Q: The target is a tetratricopeptide repeat protein, with this sequence: MNFTSFQQSISSSAPPSEASLYLQALWHDAKGDWDKAHVLIQDLPDQNAAWIHAYLHRKEGDNWNADYWYRRAGKKRPQQTLEEEWQSIASALLEEE

The starting nanobody is: QVQLQESGGGLVQPGGSLRLSCAASGFPVNVWRMSWVRQAPGEGREWVSDIGVYFGITYYADSVKGRFTIARDNVKNTLYLLMDSLKSDDTAVYYCARFRGWPSIDEAFGYWGQGTQVTVSS

Folding the sequences together gives this model.
């Protein structure tokens, strides 16, 4: 699955069946369901989950919590827009397939 | 601080058109799913239309499909509802709202505007 087909899947009623939990979180976020996105990754211990977690808190304006999770991901809070960061995370996850 | 302020309502004849605006502050309008919801006198709230996060996917209630268009302007940070072919049944107070998630215990919407009155007189 490439980025274009993943982005096109946002118009569908469900995430792609092959999508990882991380990609599913980004899918639900783009669908408008912040709560579902957060639930899917909040307990996962790895750096990819931490990156998505940080992005979600930056999106809601909780910069203290976001910076905690960026550090856990080995990253800094980016100067990108939220949309640009969403695309960066999705692209990085898709390259790992 | 999140604020939503609707404007553009008024009196209009059947078949007429209006454009409603919702000025958003405290957040970029394209990073949250945004909705129009209406409430007619003596009725419950009726969902009208959504516009999705980032990519602008739009959704409409069957009662307004083909007549209403939701749009946003990211530069002005404003949500719009373009209403054509208005009918007396469209008479209502129209609210914009910021959606947070399904099935949020807080009615799926965390923030609402004050509303703007649309009256379609026969």

A: Every structure and every effect on binding described here is computed rather than measured.

Q: Numbering each chain sequentially, what does W32Y in the binder's CDR1 do?

A: Predicted affinity falls. The tryptophan rests against target W34, K59 and E60, whereas the tyrosine variant has no reliably modelled pose. The smaller ring may cover that patch less well. The starting design remains the template, the best design so far, on which each swap is made.

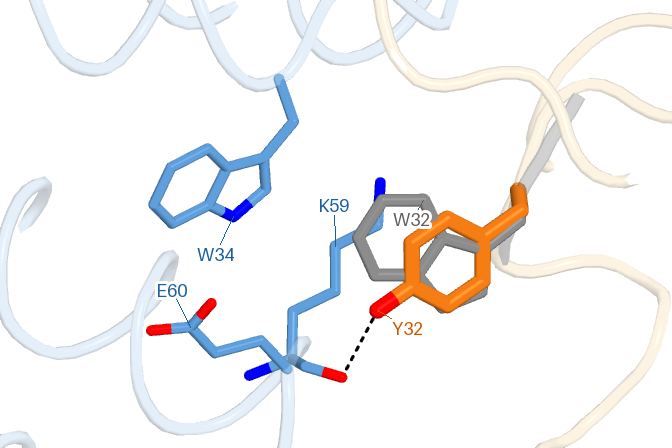
W32Y beside target W34, K59 and E60, with the old side chain in gray, the new one in orange and target residues in blue. The close-ups each come from a single predicted structure, whose polar contacts are dashed; only those that persist from model to model count as bonds in the text.

Q: What about Y54N in CDR2?

A: Predicted affinity falls sharply, so the template is unchanged. Binder Y54 hydrogen-bonds to target Y55 and lies against target L82, E83 and W86. With asparagine, the binder cannot be placed with confidence. Asparagine can form hydrogen bonds, but it probably lacks the reach and broad face that this site needs.

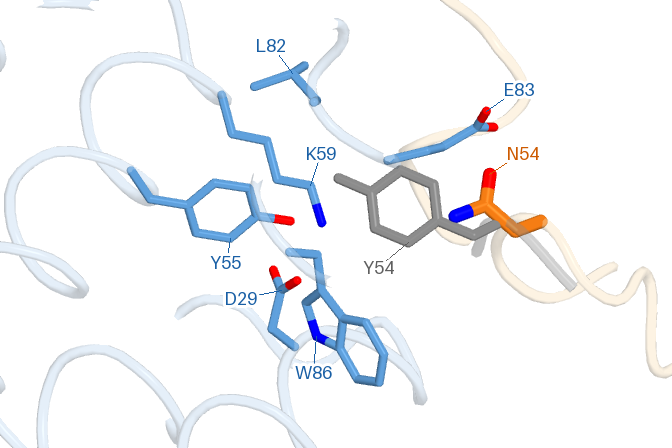
Y54N among target Y55, L82, E83 and W86.

Q: And V53P, next door in CDR2?

A: It brings a large rise in predicted affinity, and this variant becomes the template. Valine touches target A30, while proline touches both A30 and G32. Elsewhere, binder R33 loses its hydrogen bond to the backbone of target K31, and binder F99 loses contact with target G32. Proline restricts the backbone, so it may hold CDR2 in a shape that fits well enough to outweigh those losses.

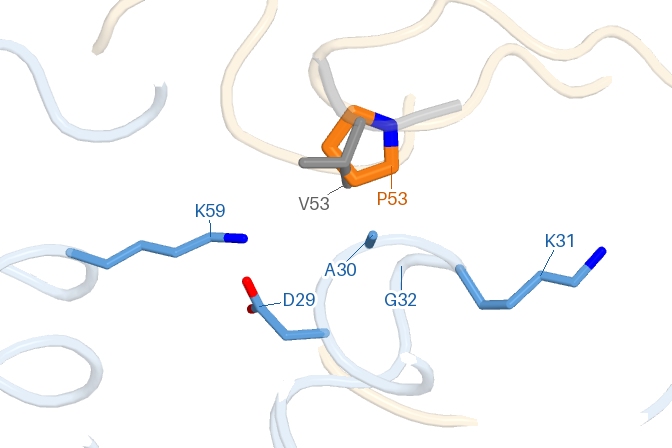
V53P near target A30, K31 and G32.

Q: How does R33L in CDR1 compare with that template?

A: Predicted affinity holds about level, and R33 stays. Arginine and leucine both sit against target G32, which suggests that this contact does not need a positive charge.

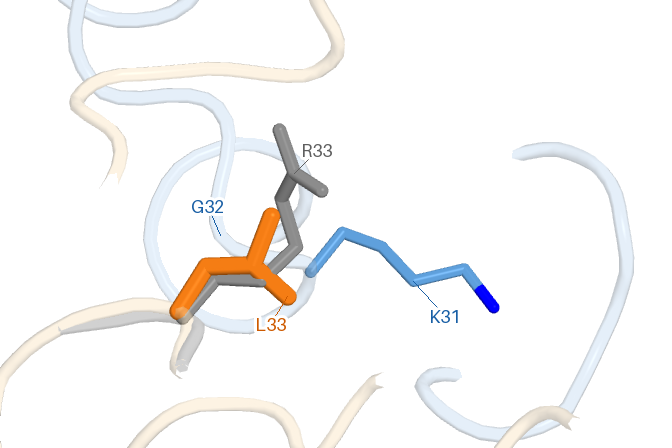
R33L beside target K31 and G32.

Q: What happens with Y54F in CDR2?

A: There is little change in predicted affinity, so the template keeps tyrosine. Phenylalanine lacks the hydroxyl and loses the hydrogen bond to target Y55, but its ring still meets target L82, E83 and W86. The ring therefore seems to matter more than the hydrogen bond.

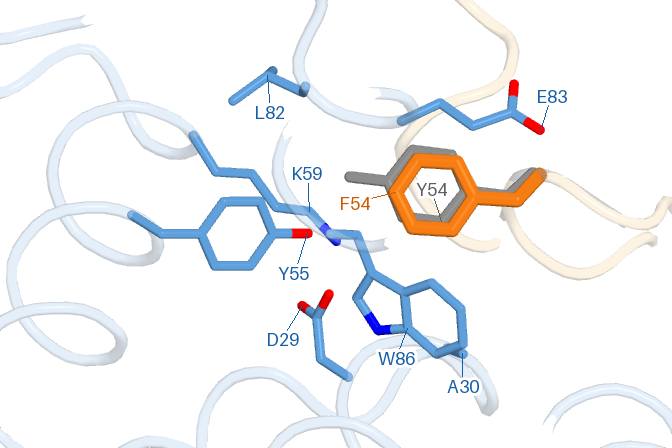
Y54F with target Y55, L82, E83 and W86.

Q: What does I57Y do, further along CDR2?

A: It leaves predicted affinity about where it was, and is not carried forward. Either side chain lies against I10 and S11 on a target helix, so the larger ring finds no new partner.

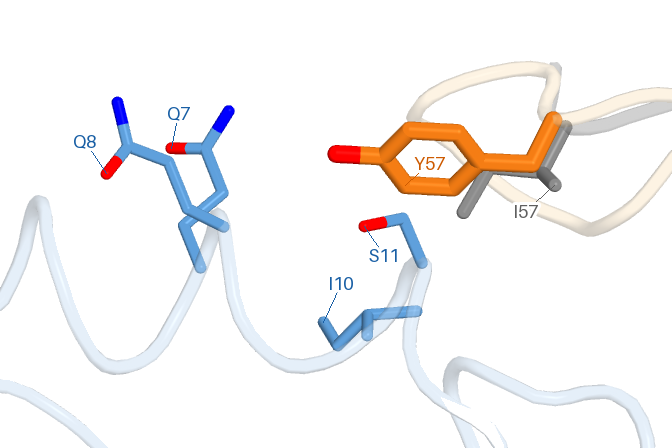
I57Y alongside target Q7, Q8, I10 and S11.

Q: How about Y54W in CDR2?

A: Predicted affinity falls steeply, and Y54 is retained. No dependable pose emerges to show what becomes of the tyrosine's contacts with target Y55, L82, E83 and W86. Since phenylalanine is tolerated, tryptophan's fused rings may be too bulky or awkwardly shaped for this site.

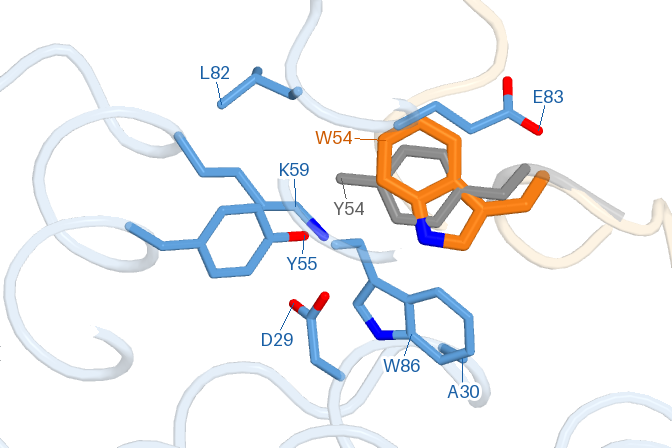
Y54W among target Y55, L82, E83 and W86.

Q: What does W32Y in CDR1 do now that the template carries V53P?

A: The fall in predicted affinity is large, so W32 stays. Tyrosine touches target K59 and hydrogen-bonds to its backbone, but gives up the tryptophan's packing with target W34 and E60. Binder R33 regains its hydrogen bond to the target K31 backbone, and binder F99 again meets target G32. Those gains apparently cannot replace the broad coverage of the tryptophan ring.

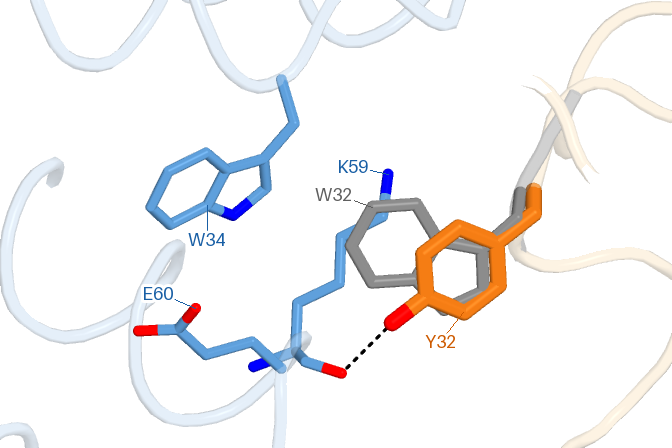
W32Y next to target W34, K59 and E60.

Q: And Y54I in CDR2?

A: Predicted affinity falls far below the template's, and the swap is set aside. Tyrosine nestles against target L82, E83 and W86, but the isoleucine variant's placement is too uncertain to read contacts from. Hydrophobicity alone seems insufficient, perhaps because a short, branched side chain cannot mimic a flat ring.

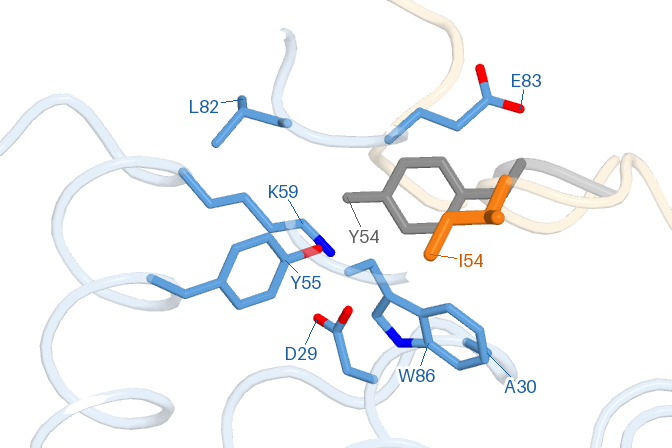
Y54I near target Y55, L82, E83 and W86.

Q: How does Y54M fare at the same position?

A: This swap causes a large fall in predicted affinity, leaving the template as it is. Methionine keeps contact with target E83 and W86 and adds A30, while binder P53 picks up target K31. However, the packing with target L82 and the hydrogen bond to target Y55 are gone. Phenylalanine does without that bond, so the loss of the ring and its L82 contact is the likelier cause.

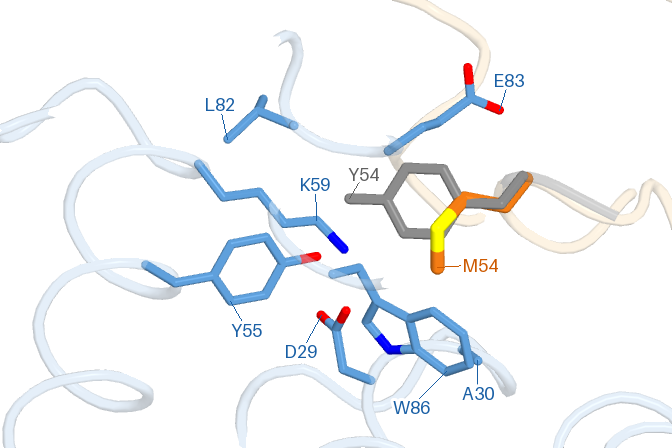
Y54M with target A30, Y55, L82, E83 and W86.

Q: What is the effect of Y59E in CDR2?

A: Predicted affinity rises, and the template now carries V53P+Y59E. The tyrosine hydrogen-bonds to target K31, whereas glutamate makes no persistent contact with the target. The contacts do not explain the gain. A longer-range attraction to that lysine is possible, but no stable salt bridge appears.

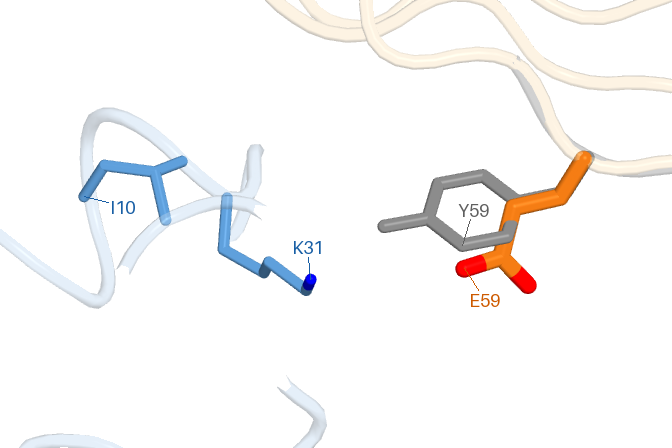
Y59E with target I10 and K31.

Q: Turning to CDR3, what does R100K do?

A: Predicted affinity is essentially unchanged, and arginine stays. Both residues use their backbone to hydrogen-bond with the backbone of target W34 and D35. Lysine also keeps the packing against target W34 and the salt bridge to target E60, but loses arginine's packing and salt bridge with D35. The backbone pairing and a long, positive side chain may be enough here.

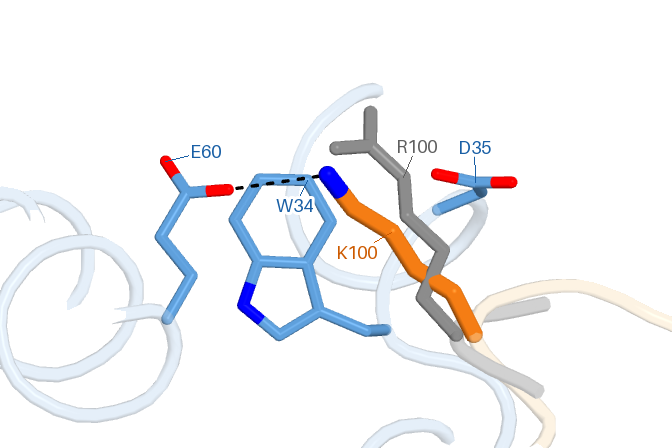
R100K beside target W34, D35 and E60.

Q: What about I57Y in CDR2 on the V53P+Y59E template?

A: Predicted affinity hardly moves, so isoleucine is kept. Tyrosine meets the same target residues, I10 and S11. Binder V31 also comes to rest against target K59, with no evident benefit.

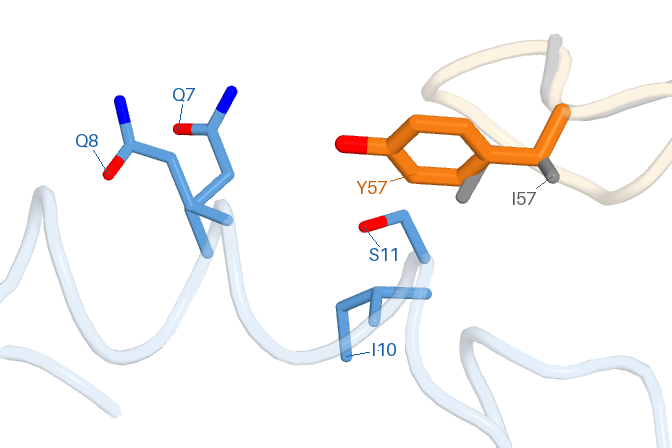
I57Y near target Q7, Q8, I10 and S11.

Q: How does W32K in CDR1 turn out?

A: Predicted affinity falls heavily, and the template keeps W32. Tryptophan spans target W34, K59 and E60, but the lysine variant yields no trustworthy pose. Although lysine could in principle pair with E60, it has no ring and might be repelled by K59. Together with the tyrosine results, this points to a need for a large aromatic surface.

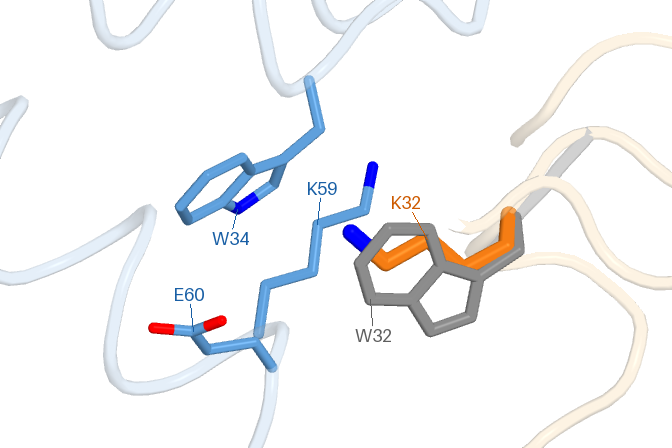
W32K, laid onto the earlier design's pose, with target W34, K59 and E60.

Q: And G101R in CDR3?

A: Predicted affinity rises, making V53P+Y59E+G101R the template. Glycine only grazes target G32, D33 and D35, whereas arginine lies against D35 and forms a salt bridge with it. Binder P53 also gains contact with target K31, while binder R33 stops packing against target G32. The gain plausibly comes from putting a positive side chain beside an acidic residue that glycine could scarcely engage.

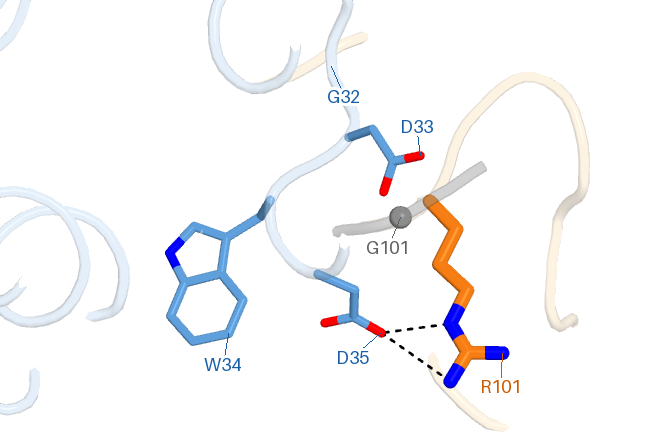
G101R beside target G32, D33, W34 and D35.

Q: What does I57S in CDR2 do?

A: Predicted affinity falls, so I57 stays. Isoleucine covers target I10 and S11, while serine has no lasting contact with the target. Binder R33 also ends up near target K31, bringing like charges together. Given that tyrosine is tolerated, the position probably needs enough bulk to reach the helix.

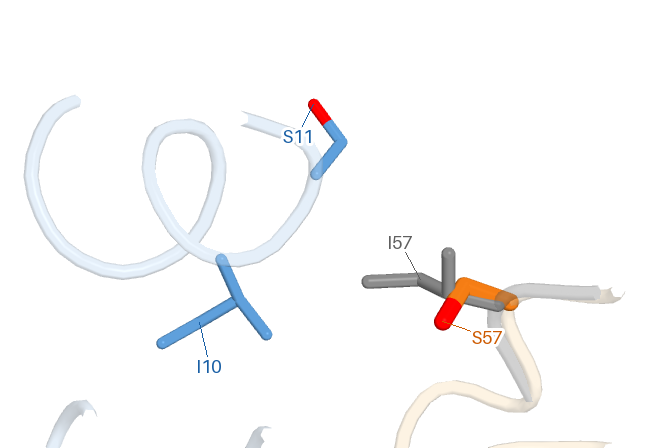
I57S with target I10 and S11.

Q: Which variant ranks best overall?

A: It is V53P+Y59E+G101R, with a confidently modelled interface and predicted affinity far above that of the starting design. Its sequence is: QVQLQESGGGLVQPGGSLRLSCAASGFPVNVWRMSWVRQAPGEGREWVSDIGPYFGITEYADSVKGRFTIARDNVKNTLYLLMDSLKSDDTAVYYCARFRRWPSIDEAFGYWGQGTQVTVSS

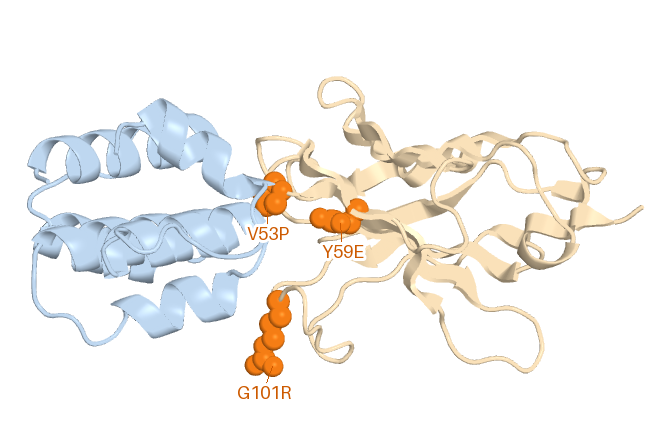
The whole final complex, with the target in pale blue, the binder in pale orange and the side chains changed by V53P+Y59E+G101R as orange spheres.

Q: What does this target want from a binder?

A: The predictions favor aromatic anchors of particular shapes. Binder position 32 does best with tryptophan across target W34, K59 and E60. Position 54 suits tyrosine or phenylalanine against target L82, E83 and W86. Nearby, proline is preferred to valine at 53, and isoleucine or tyrosine at 57 covers target I10 and S11. Binder V31, F55 and W102 also touch the target, though no swap tests their importance.

In CDR3, the predictions favor arginine at 101 beside target D35, and accept arginine or lysine at 100, where the two backbones pair. Glutamate is preferred to tyrosine at binder position 59, for reasons the contacts leave open.

The choices to avoid, all of which lower predicted affinity, are tyrosine or lysine at 32, serine at 57, and asparagine, isoleucine, methionine or tryptophan at 54.